# Side-chain replacements in a nanobody against CbpM

An arginine on one helix of the target, the chaperone modulatory protein CbpM from Pseudomonadaceae, meets two loops of the starting nanobody at once. It pairs with a glutamate in CDR2 and hydrogen-bonds to the backbone of CDR3.

Target sequence: MSSVYISFSELCQCVSMSEAQVMDLVEQGVLRPETGVQREEWRFSHIALTVVGRAERLHHQLSVDWADMPLVLELLEELTELRAENSMLKQRLNRFLVDEN

Starting nanobody: QVQLQESGGGLVQPGGSLRLSCAASGFTVDDYMMSWVRQAPGEGREWVSDILGEGNFTFYADSVKGRFTIARDNVKNTLYLLMDSLKSDDTAVYYCARLDVGFLGRVREFDHWGQGTQVTVSS

Structure prediction before any mutation:
């Protein structure tokens, strides 16, 4: 799949977060560069803007502190995964209940 | 059930315009990253354009930048690709696709595709 790549500097310019706040997301593993070892070499998929945009919205609308943002985003991801798994398991259980007739 | 249905393709002369539509059901098109991908005869699939769910950022392949515009309509739950200044190289089947990116933006895969709509540019 072809994708557009953006640098760390470009990512920071697209959002209202400070460089330090964006770096925090990288250090916590919430944002991951696709390539590059050092910050100056990092290339992010343009999809990274989605993560930063969500962070901005949570901060603005729900008053989530920037310091807590990596944890909040990780918890939301886990919650989404668990809900999907729960829905799948309920569908499988319902199939067994119907089939017992 | 998630479904995507493309329409609006056809035969057009070079320099012409088309608007492709992708009607979505089973999900809200605004909540997901949506893409247009095309496949010319005998070639692999080529990414054309993305629209992100957050911030409504749009991105384009170099081959279409300045000529194509991706957009969506929340009322109709429909994704669009407005194509101007069409060239013979734009001849392809155009697919609408939904990308599962999660909250962490870790690209997993396009999880749903439409059936495609044929665009043919010839004089």

That arginine is the target's R54. Nearby, the binder's CDR3 lies against target residues L73, L76 and E77, while CDR2 covers H46, L49 and T50. Numbering is sequential along each chain and follows no antibody scheme. However plausible they look, all structures and binding effects here are computed, and none is measured.

## Trial 1: G102D

As a result of G102D, predicted affinity decreases. The binder's G102, in CDR3, hydrogen-bonds through its backbone to target R54. The aspartate variant has no reliable pose, so its contacts are unknown, though an acid here may sit uncomfortably near target E77. The starting design remains the running best.

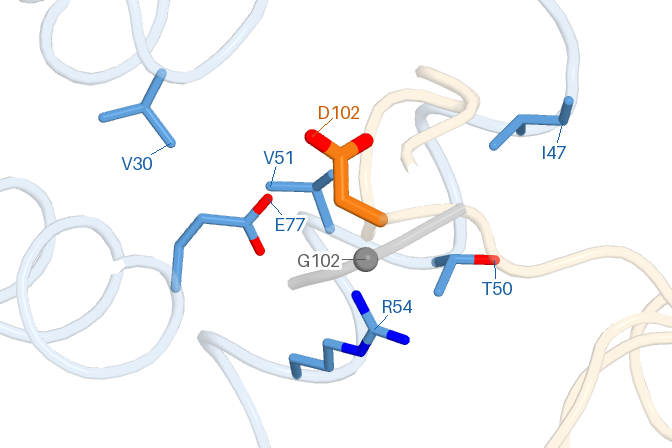
G102D laid onto the earlier pose near target R54 and E77, with the old side chain gray, the new one orange and target residues blue. Here and below, any dashes link polar atoms that lie close in one sampled model; the description keeps to bonds found in a majority of the models.

## Trial 2: F103I

With F103I, the binder is expected to bind far more tightly. At this CDR3 position, phenylalanine rests against target R54, L76 and E77 and makes backbone hydrogen bonds to R54 and E77. Isoleucine keeps all of that and also reaches target L73, which suggests that a branched aliphatic group fits this helical surface better than a flat ring.

Elsewhere, binder R108 gains contact with target I47 and loses its salt bridge to E77, and binder L104 leaves target E74. F103I is carried forward in the running best.

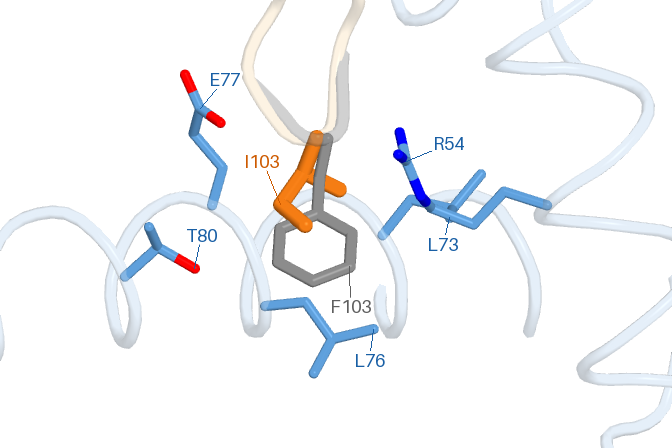
F103I among target R54, L73, L76, E77 and T80.

## Trial 3: R108H

R108H probably makes a worse binder, according to the prediction. In the running best, R108 of CDR3 forms a salt bridge with target E34 and lies against I47. Histidine, shorter and mostly uncharged, only grazes I47. The loss of reach and charge is a likely cause, and arginine stays.

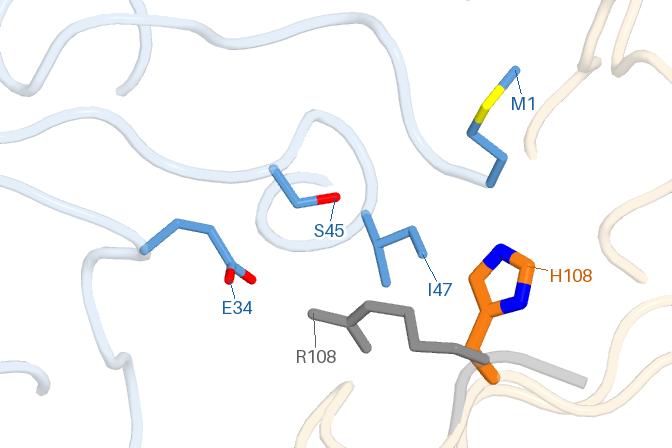
R108H with target M1, E34, S45 and I47.

## Trial 4: G105Y

Were the binder to take on G105Y, the predicted result would be a large loss of binding. G105 in CDR3 just brushes target I47 and V51, and the tyrosine variant cannot be placed with confidence. There may be no room for a ring, or the loop may need a backbone shape that glycine adopts easily. The replacement is dropped.

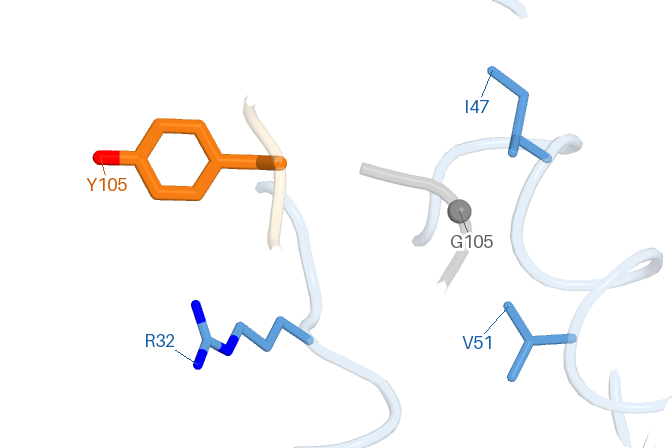
G105Y laid onto the earlier pose, beside target R32, I47 and V51.

## Trial 5: F57M/I103L

As a result of F57M/I103L, computed affinity falls sharply. The binder's F57, in CDR2, covers target C14 and L49, while its I103 fits among target R54, L73, L76 and E77. The variant yields no dependable pose. Both replacements stay hydrophobic, so shape may be what matters, but the loss cannot be assigned to either alone. Neither is kept.

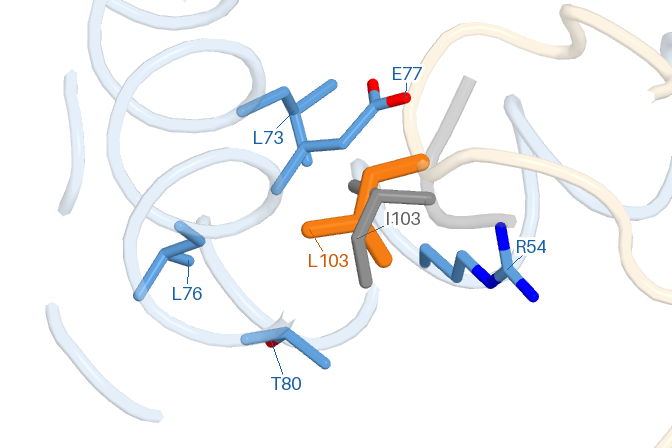
I103L among target R54, L73, L76, E77 and T80.

## Trial 6: G102E/R108N

With G102E/R108N, the binder is expected to bind much less tightly. Beforehand, binder G102 makes its backbone bond to target R54, and binder R108 engages target E34 and I47. Afterward, the pose is too uncertain to read. Adding an acid and removing a base makes CDR3 more negative, which plausibly suits the target's nearby glutamates poorly, though the two effects are not separated. The running best is unchanged.

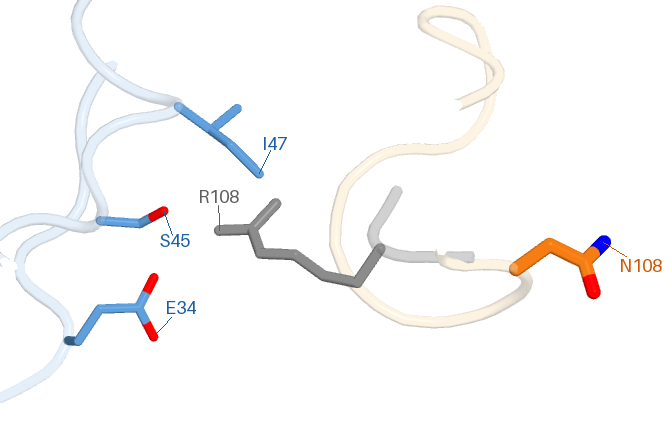
R108N laid onto the earlier pose, near target E34, S45 and I47.

## Trial 7: M33I/R106S

The prediction marks M33I/R106S as probably a much worse binder. In CDR1, isoleucine touches target I47 just as methionine does. In CDR3, R106 hydrogen-bonds to the backbone of target G29 and lies against R32 despite their like charges, whereas serine makes only a glancing contact with target E77. Losing hold of that target loop is the visible change, but M33I may contribute too. Both are dropped.

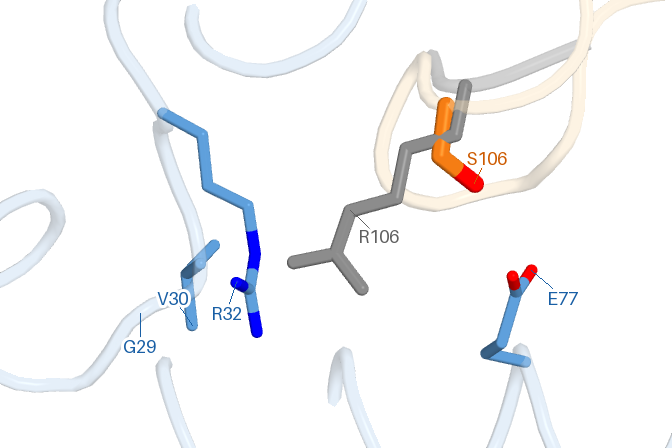
R106S with target G29, V30, R32 and E77.

## Trial 8: G105L

Were the binder to take on G105L, a large loss of binding would be expected. Glycine's faint contact with target I47 and V51 again gives way to a complex with no trustworthy pose. Leucine fares as tyrosine does, even beside these hydrophobic neighbors, which strengthens the inference that this point in CDR3 needs a very small residue or a flexible backbone. G105 stays.

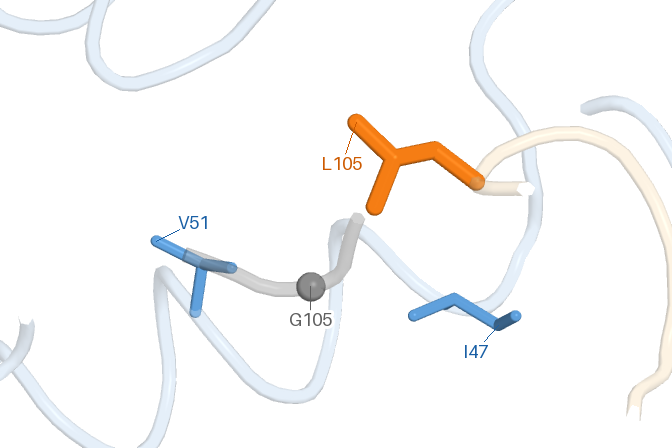
G105L laid onto the earlier pose, beside target I47 and V51.

## Trial 9: L52T/F59R

As a result of L52T/F59R, modelled affinity drops steeply. In CDR2, L52 and F59 both lie against target H46 and L49, and F59 also reaches target V4. Threonine and arginine keep only H46, with the arginine adding a hydrogen bond to it.

Other contacts shift as well. Binder W47 loses target V4, binder F57 trades target C14 for H46, and binder E54 leaves target T50 and nears the like-charged E56. Binder R106 gains a salt bridge to target E74. The new polar contacts apparently fail to repay the lost hydrophobic ones, and the pair is not kept.

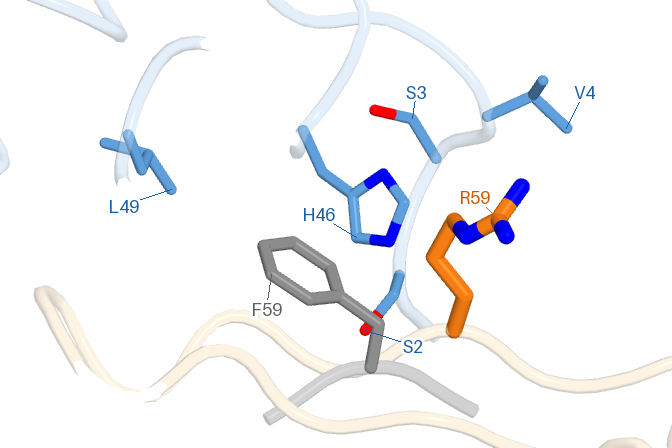
F59R with target S2, S3, V4, H46 and L49.

## Trial 10: L104N

With L104N, the binder is expected to bind far less tightly. L104 in CDR3 rests on target L73 and E77, and the asparagine variant has no reliable placement. Asparagine is close to leucine in size but polar, so the result suggests that the surface around target L73 needs a nonpolar partner. Leucine is retained.

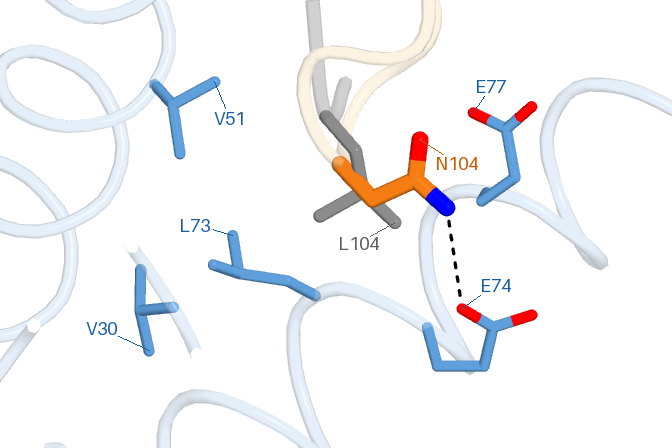
L104N among target V30, V51, L73, E74 and E77.

## Trial 11: G53S

G53S probably makes a better binder, going by the prediction. At this CDR2 position, glycine and serine alike only skim target T50. The one new contact lies elsewhere, a hydrogen bond from binder D50 to target S2. Serine may steady the loop, but its own contacts do not explain the gain. G53S joins F103I in the running best.

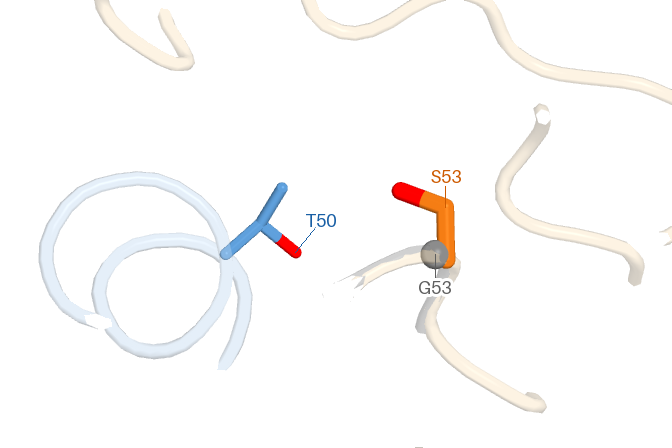
The binder's G53S beside target T50.

## Trial 12: F110Y

Were the binder to take on F110Y, the computed result would be a loss of binding. Either ring at this CDR3 position lies against target M1. The variant even adds contacts, between binder M33 and target H46 and, as a salt bridge, between binder R106 and target E74. The contacts leave the loss unexplained, and F110 stays.

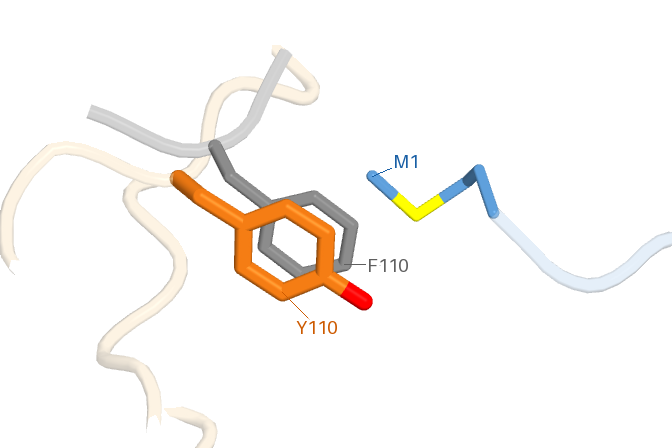
F110Y beside target M1.

## Trial 13: I103W

As a result of I103W, predicted affinity decreases greatly. In the running best, I103 touches target R54, L73, L76, E77 and T80. Tryptophan hydrogen-bonds to T80 but gives up L73 and the backbone bond to R54, which now bonds to binder V101.

Binder R108 gains a salt bridge to target E77, while binder R106 loses target G29 and R32 and binder D50 loses target S2. Like phenylalanine, tryptophan misses L73, and its bulk may disturb the rest of the loop. Isoleucine is retained.

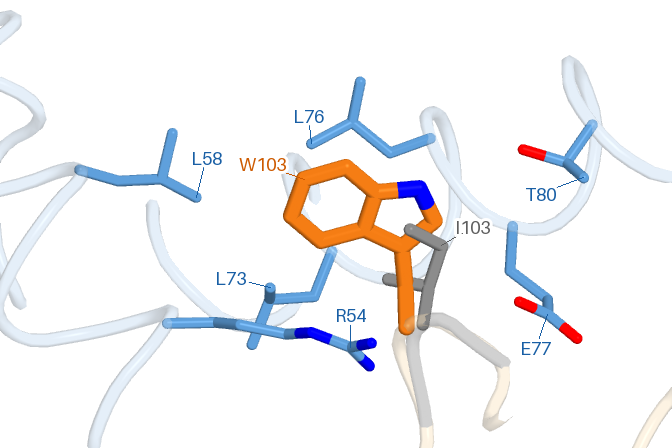
I103W among target R54, L58, L73, L76, E77 and T80.

## Trial 14: V29F/V107P

With V29F/V107P, the binder is expected to bind much more weakly. Position 29, in CDR1, has no lasting contact with the target before or after. V107 in CDR3 lightly touches target I47, and proline loses even that.

In CDR2, binder D50, L52 and E54 lose contacts with target S2, H46 and T50, respectively. This points to an indirect effect on loop shape, which could come from the larger ring, the rigid proline or both. Neither is kept.

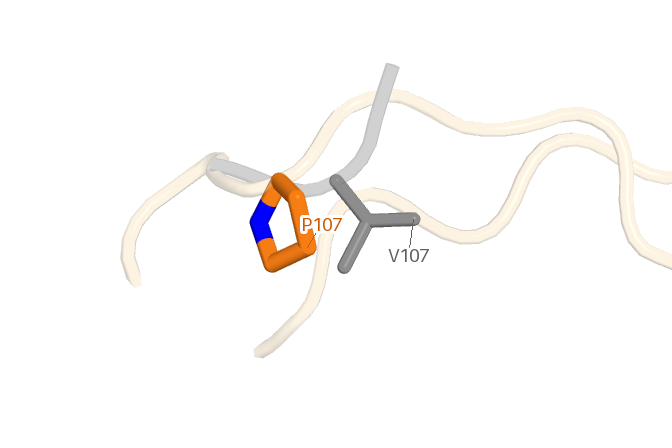
V107P, with no target residue close enough to be drawn.

## Trial 15: M33V/G102S

The prediction marks M33V/G102S as probably a better binder. In CDR1, valine keeps methionine's contact with target I47 and lets go of M1. In CDR3, position 102 exchanges its backbone bond to target R54 for a hydrogen bond to E77.

Binder L104 adds a backbone bond to target E77, binder E54 gains a salt bridge to target R54, and binder L52 reaches target T50. Against that, binder D50 loses target S2, and binder R108 loses target E34 and I47. A small hydroxyl plausibly suits E77 where an acid does not, but neither replacement is tested alone. Both enter the running best.

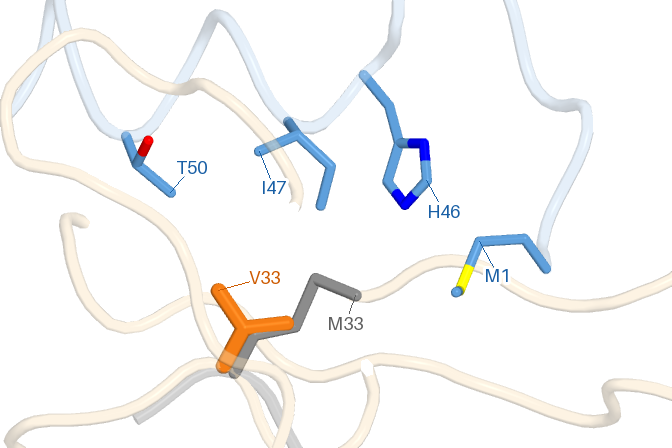
M33V with target M1, H46, I47 and T50.

## Trial 16: R106H

Were the binder to take on R106H, little or no change in binding would be expected. R106 in CDR3 hydrogen-bonds to the backbone of target G29 and V30 while lying against the like-charged R32. Histidine gives these up and hydrogen-bonds to target E77. The new bond and the relief from repulsion may offset what is lost. The running best keeps arginine.

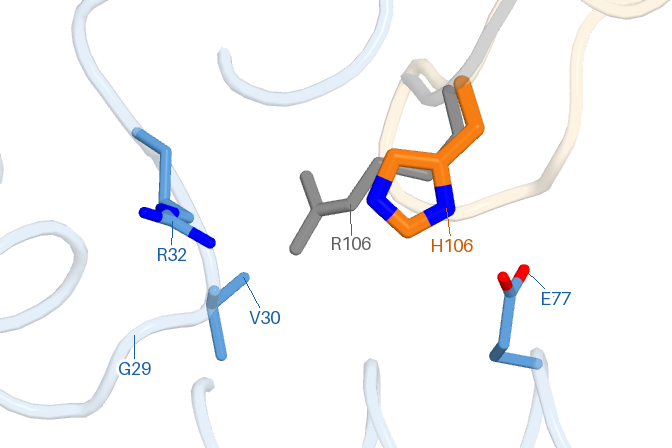
R106H with target G29, V30, R32 and E77.

## The design with M33V/G53S/G102S/F103I

The best design overall is the one from trial 15. It has a confidently modelled interface and is predicted to bind far better than the start.

Final sequence: QVQLQESGGGLVQPGGSLRLSCAASGFTVDDYVMSWVRQAPGEGREWVSDILSEGNFTFYADSVKGRFTIARDNVKNTLYLLMDSLKSDDTAVYYCARLDVSILGRVREFDHWGQGTQVTVSS

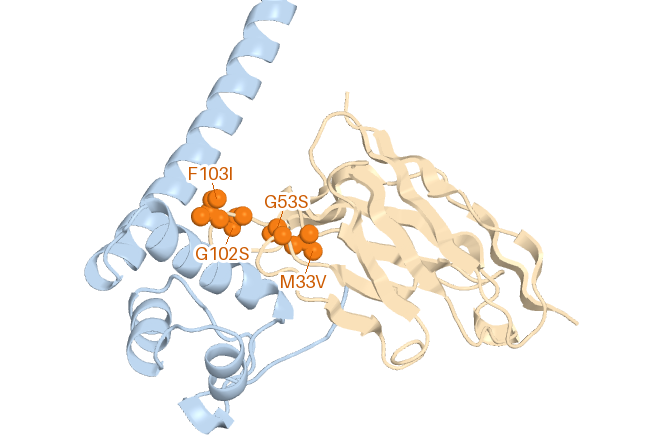
The whole final complex, with the target pale blue, the binder pale orange and the side chains that differ from the start as orange spheres.

## What CbpM wants from a binder

The predictions favor a CDR3 that hydrogen-bonds to target R54 and E77 through its backbone and sets aliphatic side chains against the surface around L73 and L76. In the binder, that means isoleucine at 103, leucine at 104 and glycine at 105. Position 102 appears to suit a small, uncharged residue, with serine favored alongside valine at 33 on target I47. Arginine is preferred to histidine at binder position 108, although its contacts do not persist in the final design, and either serves at 106.

In CDR2, the favored design keeps hydrophobic L52, F57 and F59 over the target patch of V4, C14, H46 and L49. It also has serine at binder position 53, and a glutamate at 54 that pairs with target R54 and R57.

The predictions argue against an acid at binder position 102, aromatic rings at 103, a polar amide at 104, bulk at 105 and tyrosine at 110. They also disfavor the pairs L52T/F59R, F57M/I103L, M33I/R106S and V29F/V107P, whose members are judged only together. Across these variants, extra hydrogen bonds and salt bridges seem a poor substitute for a close hydrophobic fit.